Editing a helical minibinder against the transcriptional regulator MraZ

The target, bacterial MraZ: MVQRGFSGSTKGLTWTAEGVMERFRGGYPATVDAKGRVKLPARLREQMESGYGREVYVCSLFPNELSIYPLAVWEVFEERLLSKSAFKPAIRKLVERVNYGQLLELDDHGRIVIPALLRTIVDMEGEVVVSGRINHLVITRRHRAAEILKDDSLSNEELEELAQLEL

The starting binder: SKIKKLLLKALEAAMEESIKKYAKEAKALKKKYGKKAGNTPEMKKLHKAMRKDYYLFQSILDLIESA

Here is the predicted structure of the unmutated complex.
Amino acid sequence: MVQRGFSGSTKGLTWTAEGVMERFRGGYPATVDAKGRVKLPARLREQMESGYGREVYVCSLFPNELSIYPLAVWEVFEERLLSKSAFKPAIRKLVERVNYGQLLELDDHGRIVIPALLRTIVDMEGEVVVSGRINHLVITRRHRAAEILKDDSLSNEELEELAQLEL
Amino acid sequence: SKIKKLLLKALEAAMEESIKKYAKEAKALKKKYGKKAGNTPEMKKLHKAMRKDYYLFQSILDLIESA
């Protein structure tokens, strides 16, 4: 979330890299094999390599999903996160989740190997969906994606909290 | 409030111009290098410049809000 200012800033004004780079959109089927390899869908891979490069930060910011950030996007998000008050419990919890992430590189075939720790935390093997989230990608289990869409939409209160974090 | 509005409008214009400049540069790099443009030193330099502008604009915005 490189597009938003701090919550103490004027809420109607933002400078964002999203106006510069093509946004990641859509959900595409993929498979995580037993070794933890996943190949990025062709369209999303092309966008990643043309606009950002092969270096990505992979972490689990939310239950039941993995996030794949282009390194350049990650560096802005990380800097923003570190600039927030460490005394806010939500910030400390988010930092802990970030610290279980890992910097990885796409290979020549557009694949990454999901670290074993992250696979265990989010049970990431087999059929998945790789989806665009504007400036980063998310991997979810295929039928978990269906469960999330059916069962657990964000409340208005939760949406307000997320907007204030400017993730 | 009147001065604050003028400063915010000027900042918005500067932000838009910055985005247009970087979009033109990114488009040129993608045309020149194709699918692998993101791995080039020029694109990495572009991302560093955008990051610097992001924090500059945030700083100016914070100053205007604190006035």

The binder is two helices joined by a loop. The site on MraZ includes a loop carrying L13 and W15, the nearby G19 and V20, a stretch from E46 to R54, and a helix presenting V76, E79 and R80. Every structure and outcome here is computed, and no affinity has been measured. Each trial edits the reference, the best design so far, and is judged against it. Edits always name binder residues.

Trial 1 makes K35Q+Y54V in the starting binder. Loop residue K35 touches target E46, while Y54, on the second helix, lies against target W15, V76 and R80 and hydrogen bonds to the last. Predicted binding is weaker. Q35 gains a hydrogen bond to target E49, but V54 reaches only target V76, probably being too short to span the site.

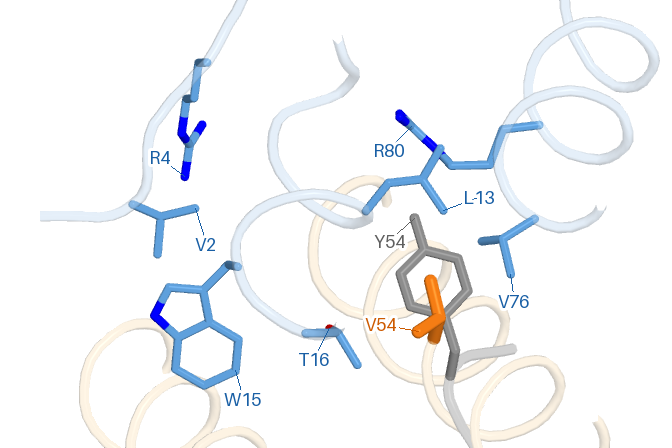
Y54V near target W15, V76 and R80, with the old side chain gray, the new orange and target residues blue. The close-ups each come from a single predicted structure, whose polar contacts are dashed; the text counts only contacts that most of the models share.

Trial 2 is I19L+M50E. Both original residues lean on target W15, with I19 also meeting target G19 and M50 meeting target V20. The predicted effect is strongly negative, and the binder cannot be placed reliably. Burying a carboxylate in this nonpolar patch is a likely cost, though the leucine may contribute.

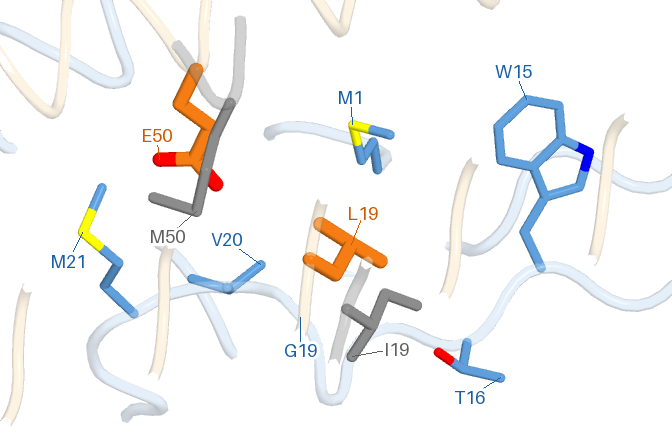
I19L+M50E with target W15, G19 and V20.

In trial 3, S18M+M43F replaces a serine hydrogen bonded to target W15 and a methionine resting on target G51. Predicted binding is much weaker, with no dependable structure. Methionine cannot reproduce the hydroxyl's bond, and a rigid phenyl ring may crowd the target backbone.

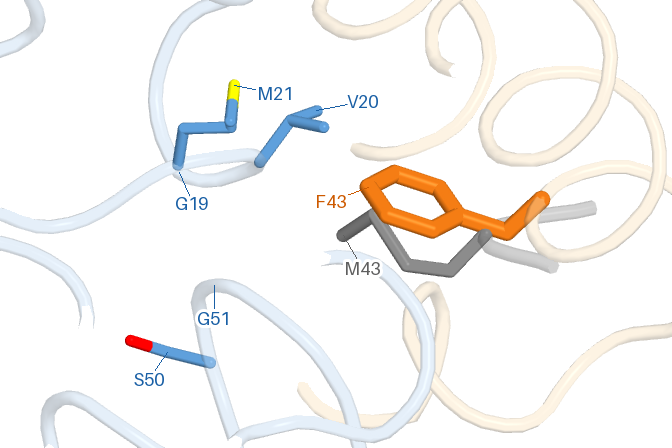
M43F with target M21, S50 and G51.

Trial 4 pairs R51K+Y54W. R51 forms salt bridges with target E75 and E79, and Y54 spans target W15, V76 and R80. The predicted effect is sharply negative, and the binding position is uncertain. Lysine keeps the charge, so the bulkier tryptophan, which lacks tyrosine's hydroxyl, is the likelier cause.

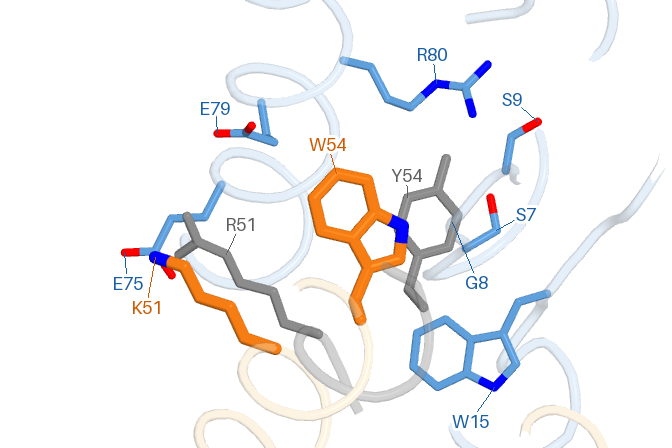
R51K+Y54W with target W15, E75, E79 and R80.

Trial 5 introduces K44N+L61I on the second helix. K44 only grazes target E55, while L61 contacts target T10 and L13. Predicted binding is far weaker, and no trustworthy complex emerges. Both replacements favor helices less than the originals, which may matter, but the contacts do not explain so large a loss.

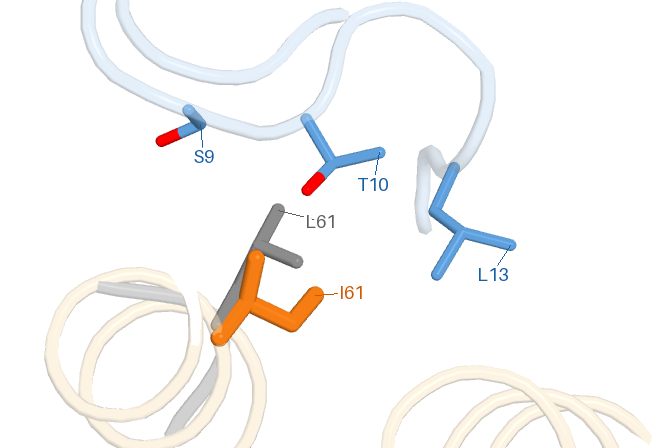
L61I overlaid on the reference pose, with target T10 and L13.

Trial 6, L8V+K30E, alters the first helix, where L8 touches target L13 and K30 sits loosely near target M21, E22, S50 and G51. The predicted effect is strongly negative, leaving the pose unresolved. A glutamate near target E22 could be repelled, although the valine's share is unknown.

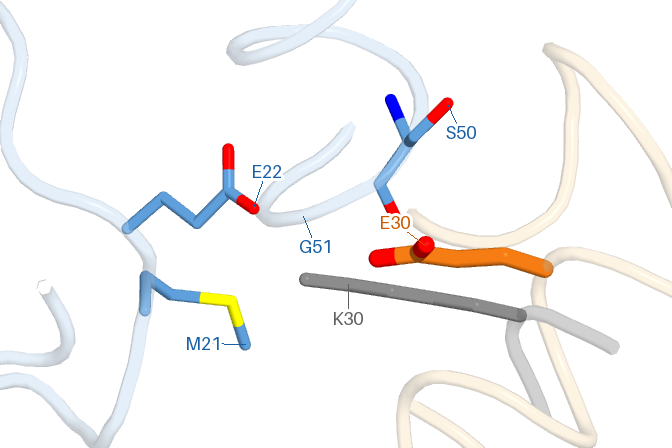
K30E with target M21, E22, S50 and G51.

Trial 7 makes Y54N+E65K, changing the tyrosine at target W15, V76 and R80 and a glutamate with no steady partner. Predicted binding is weaker. N54 keeps target W15 and the hydrogen bond to R80 but loses V76, and K65 forms a salt bridge with target E166. These polar links apparently cannot replace the ring's broad surface.

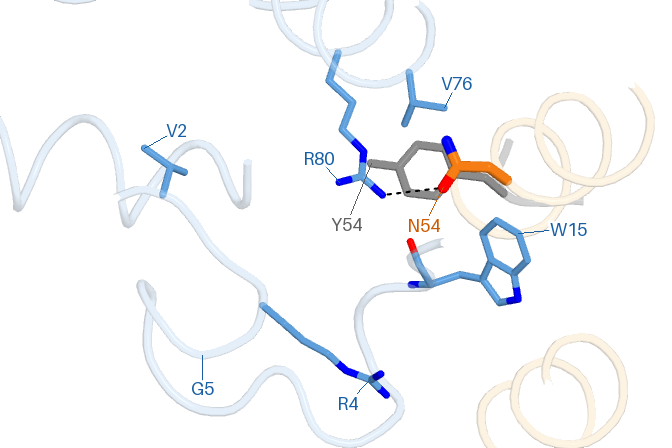
Y54N with target W15, V76 and R80.

Trial 8 combines K35L+R51K. K35 touches target E46 and bonds backbone to backbone with target S50, and R51 pairs with target E75 and E79. Predicted binding is much stronger, and this design becomes the reference. L35 lies against target E46 and E49, perhaps covering their nonpolar stems, while K51 touches target V76 and keeps the salt bridge to E79. Binder K30 settles against target S50. Neither edit can be credited alone, but the result points further to tryptophan as the trouble in trial 4.

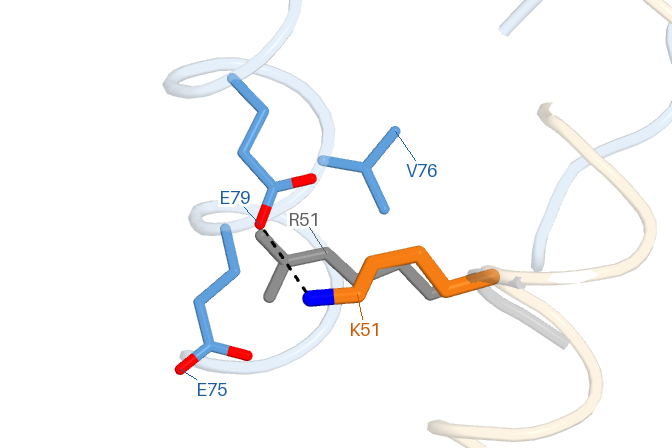
R51K with target E75, V76 and E79.

Trial 9 is K51Y+E65L. K51 holds that salt bridge, and E65 has no steady contact. Here the predicted effect is strongly negative. Y51 touches target A72, E75 and V76 and hydrogen bonds to the A72 backbone, while L65 finds no partner. Added contact seems a poor exchange for a positive charge facing this acidic helix.

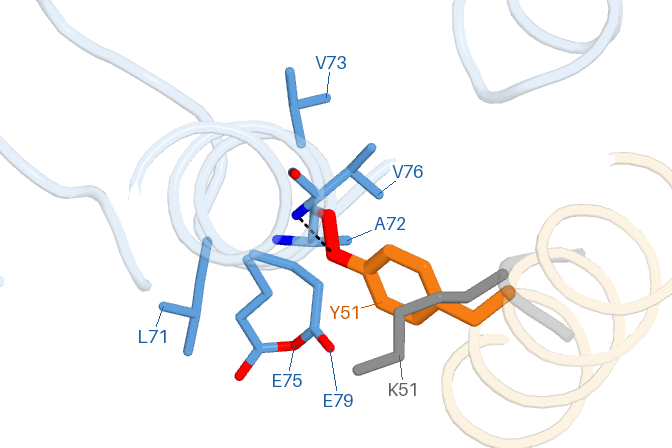
K51Y with target A72, E75, V76 and E79.

Trial 10 brings A37R+Y55H. Loop residue A37 rests on target S50, and Y55 now touches and hydrogen bonds to target E79. Predicted binding is much weaker, with the binder's placement in doubt. Arginine may be too large for the loop position, or histidine may offer too little nonpolar surface.

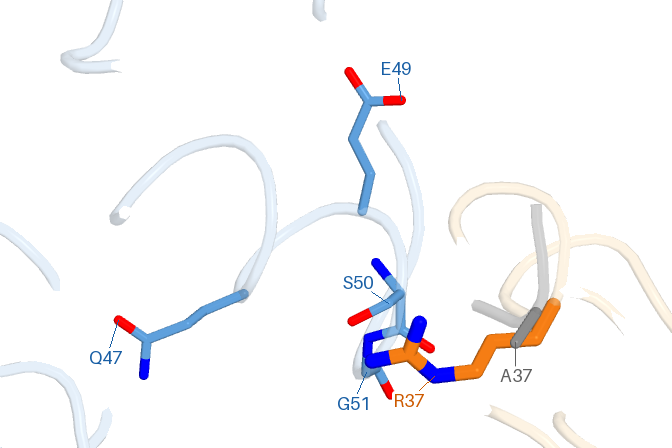
A37R overlaid on the reference pose, with target E49, S50 and G51.

In trial 11, Y22R+E65Y changes a tyrosine touching target V20 and the unengaged E65. Predicted binding is essentially unchanged, so the reference stays. R22 still meets target V20, plausibly through its hydrocarbon stem, and Y65 has no steady contact.

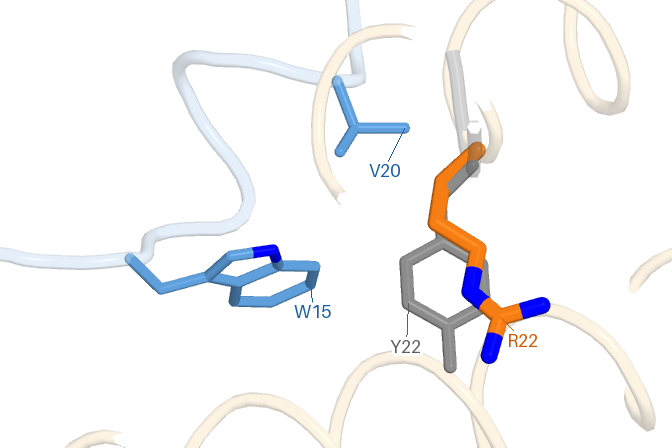
Y22R with target W15 and V20.

Trial 12 makes L8I+D62E. In the current reference L8 touches target F6, and D62 has no regular partner. The predicted effect is neutral, and neither edit is kept. Both new residues lack steady contacts, suggesting that the one made by L8 matters little.

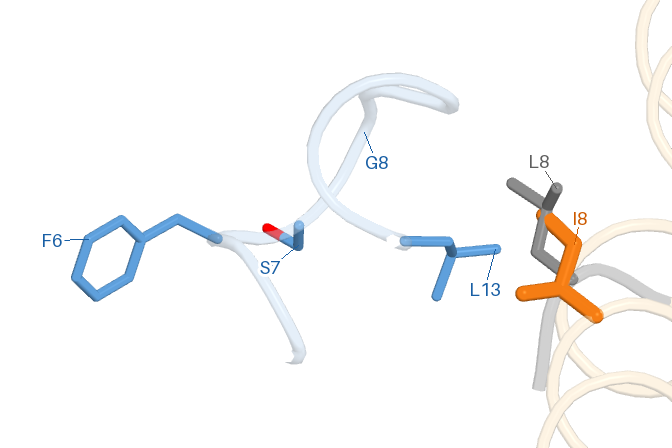
L8I with target F6 and L13.

Trial 13, K30M+E65P, replaces the lysine against target S50 and the free glutamate near the second helix's end. Predicted binding is far weaker, and the complex cannot be modelled with confidence. Proline may disrupt the helix, but K30 has also been replaced in another large loss, so its charge may matter.

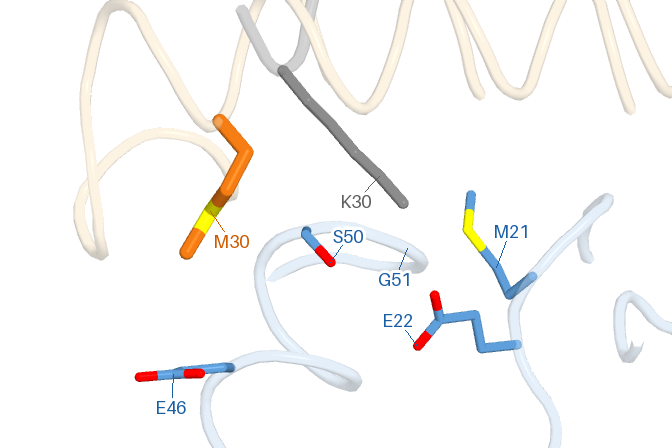
K30M with target E22, E46 and S50.

Trial 14 is Y55F+L56K. Y55 touches and hydrogen bonds to target E79, while L56 has no steady contact. The predicted effect is positive, and this design becomes the reference. F55 gives up the hydrogen bond but spreads across target V76, E79 and R80, and binder M15 gains target T14. The ring's broader fit is a plausible reason, although K56, still without a partner, could help indirectly.

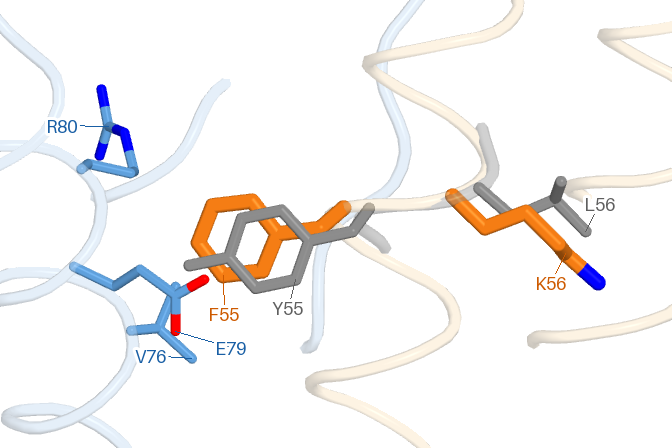
Y55F+L56K with target V76, E79 and R80.

Trial 15 makes A23G+A37L. A23, on the first helix, brushes target G19 and V20, and A37 rests on target S50. Predicted binding is much weaker. G23 only skims target V20, and L37, despite its size, makes less contact with target S50. Glycine may loosen the helix, and leucine, like arginine earlier, may not fit the loop.

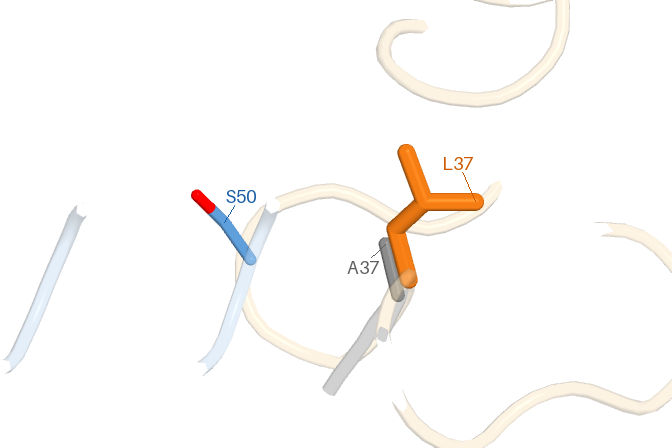
A37L with target S50.

Trial 16 pairs L6A+E12K. L6 has no steady partner, and E12 touches target L13. The predicted effect is negligible, and the reference stands. A6 remains unengaged and K12 keeps the contact, which probably depends on the side chain's stem more than its charge.

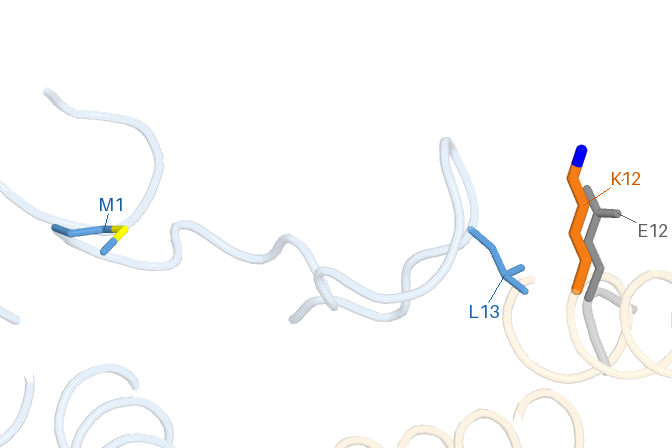
E12K with target M1 and L13.

Trial 17, E12K+K45A, repeats that charge reversal beside target L13 and shortens a lysine with no steady contact. Predicted binding is about the same, so neither edit carries forward. K12 again touches target L13, and binder L8 takes over from L11 against the same residue, suggesting an adaptable edge.

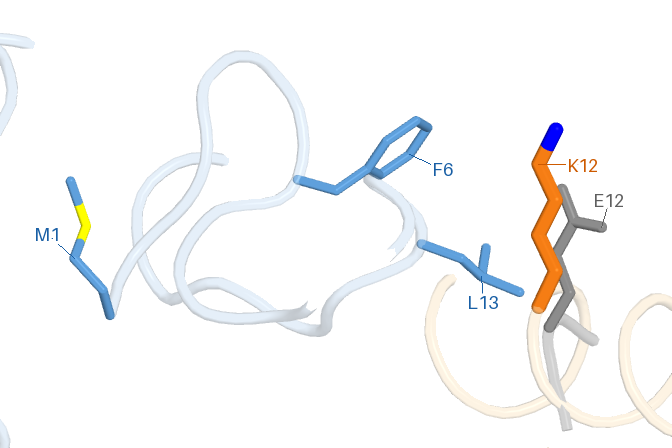
E12K with target M1, F6 and L13.

The best design comes from trial 14 and carries K35L+R51K+Y55F+L56K. Its interface is modelled with confidence, and predicted binding is much stronger than at the start.

Its sequence: SKIKKLLLKALEAAMEESIKKYAKEAKALKKKYGLKAGNTPEMKKLHKAMKKDYFKFQSILDLIESA

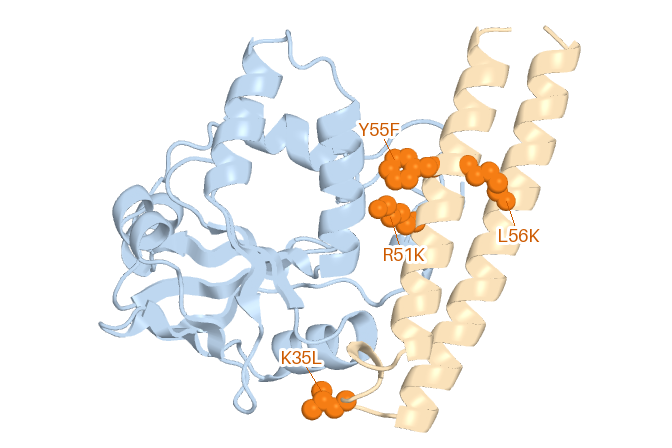
The final complex, with the target pale blue, the binder pale orange and the changed side chains as orange spheres.

The predictions favor a largely nonpolar cradle for target W15, built from binder M15, I19, Y22, M50, Y54 and F57, with a hydrogen bond from binder S18. Against the target's V76, E79 and R80 helix, they favor a positive charge at binder position 51, tyrosine at 54 and phenylalanine at 55. In the binder's loop they favor leucine at 35 and a small residue at 37, next to where binder G38 and N39 bond to the target backbone. Binder H47 adds another backbone bond, to target G51, though it is never varied.

Binder positions 12 and 22 appear tolerant of long charged side chains. The predictions argue against an acid at binder position 50, a smaller or bulkier residue at 54, loss of the lysine at 30, and glycine or proline in the helices. Because edits always come in pairs, each of these preferences remains an inference.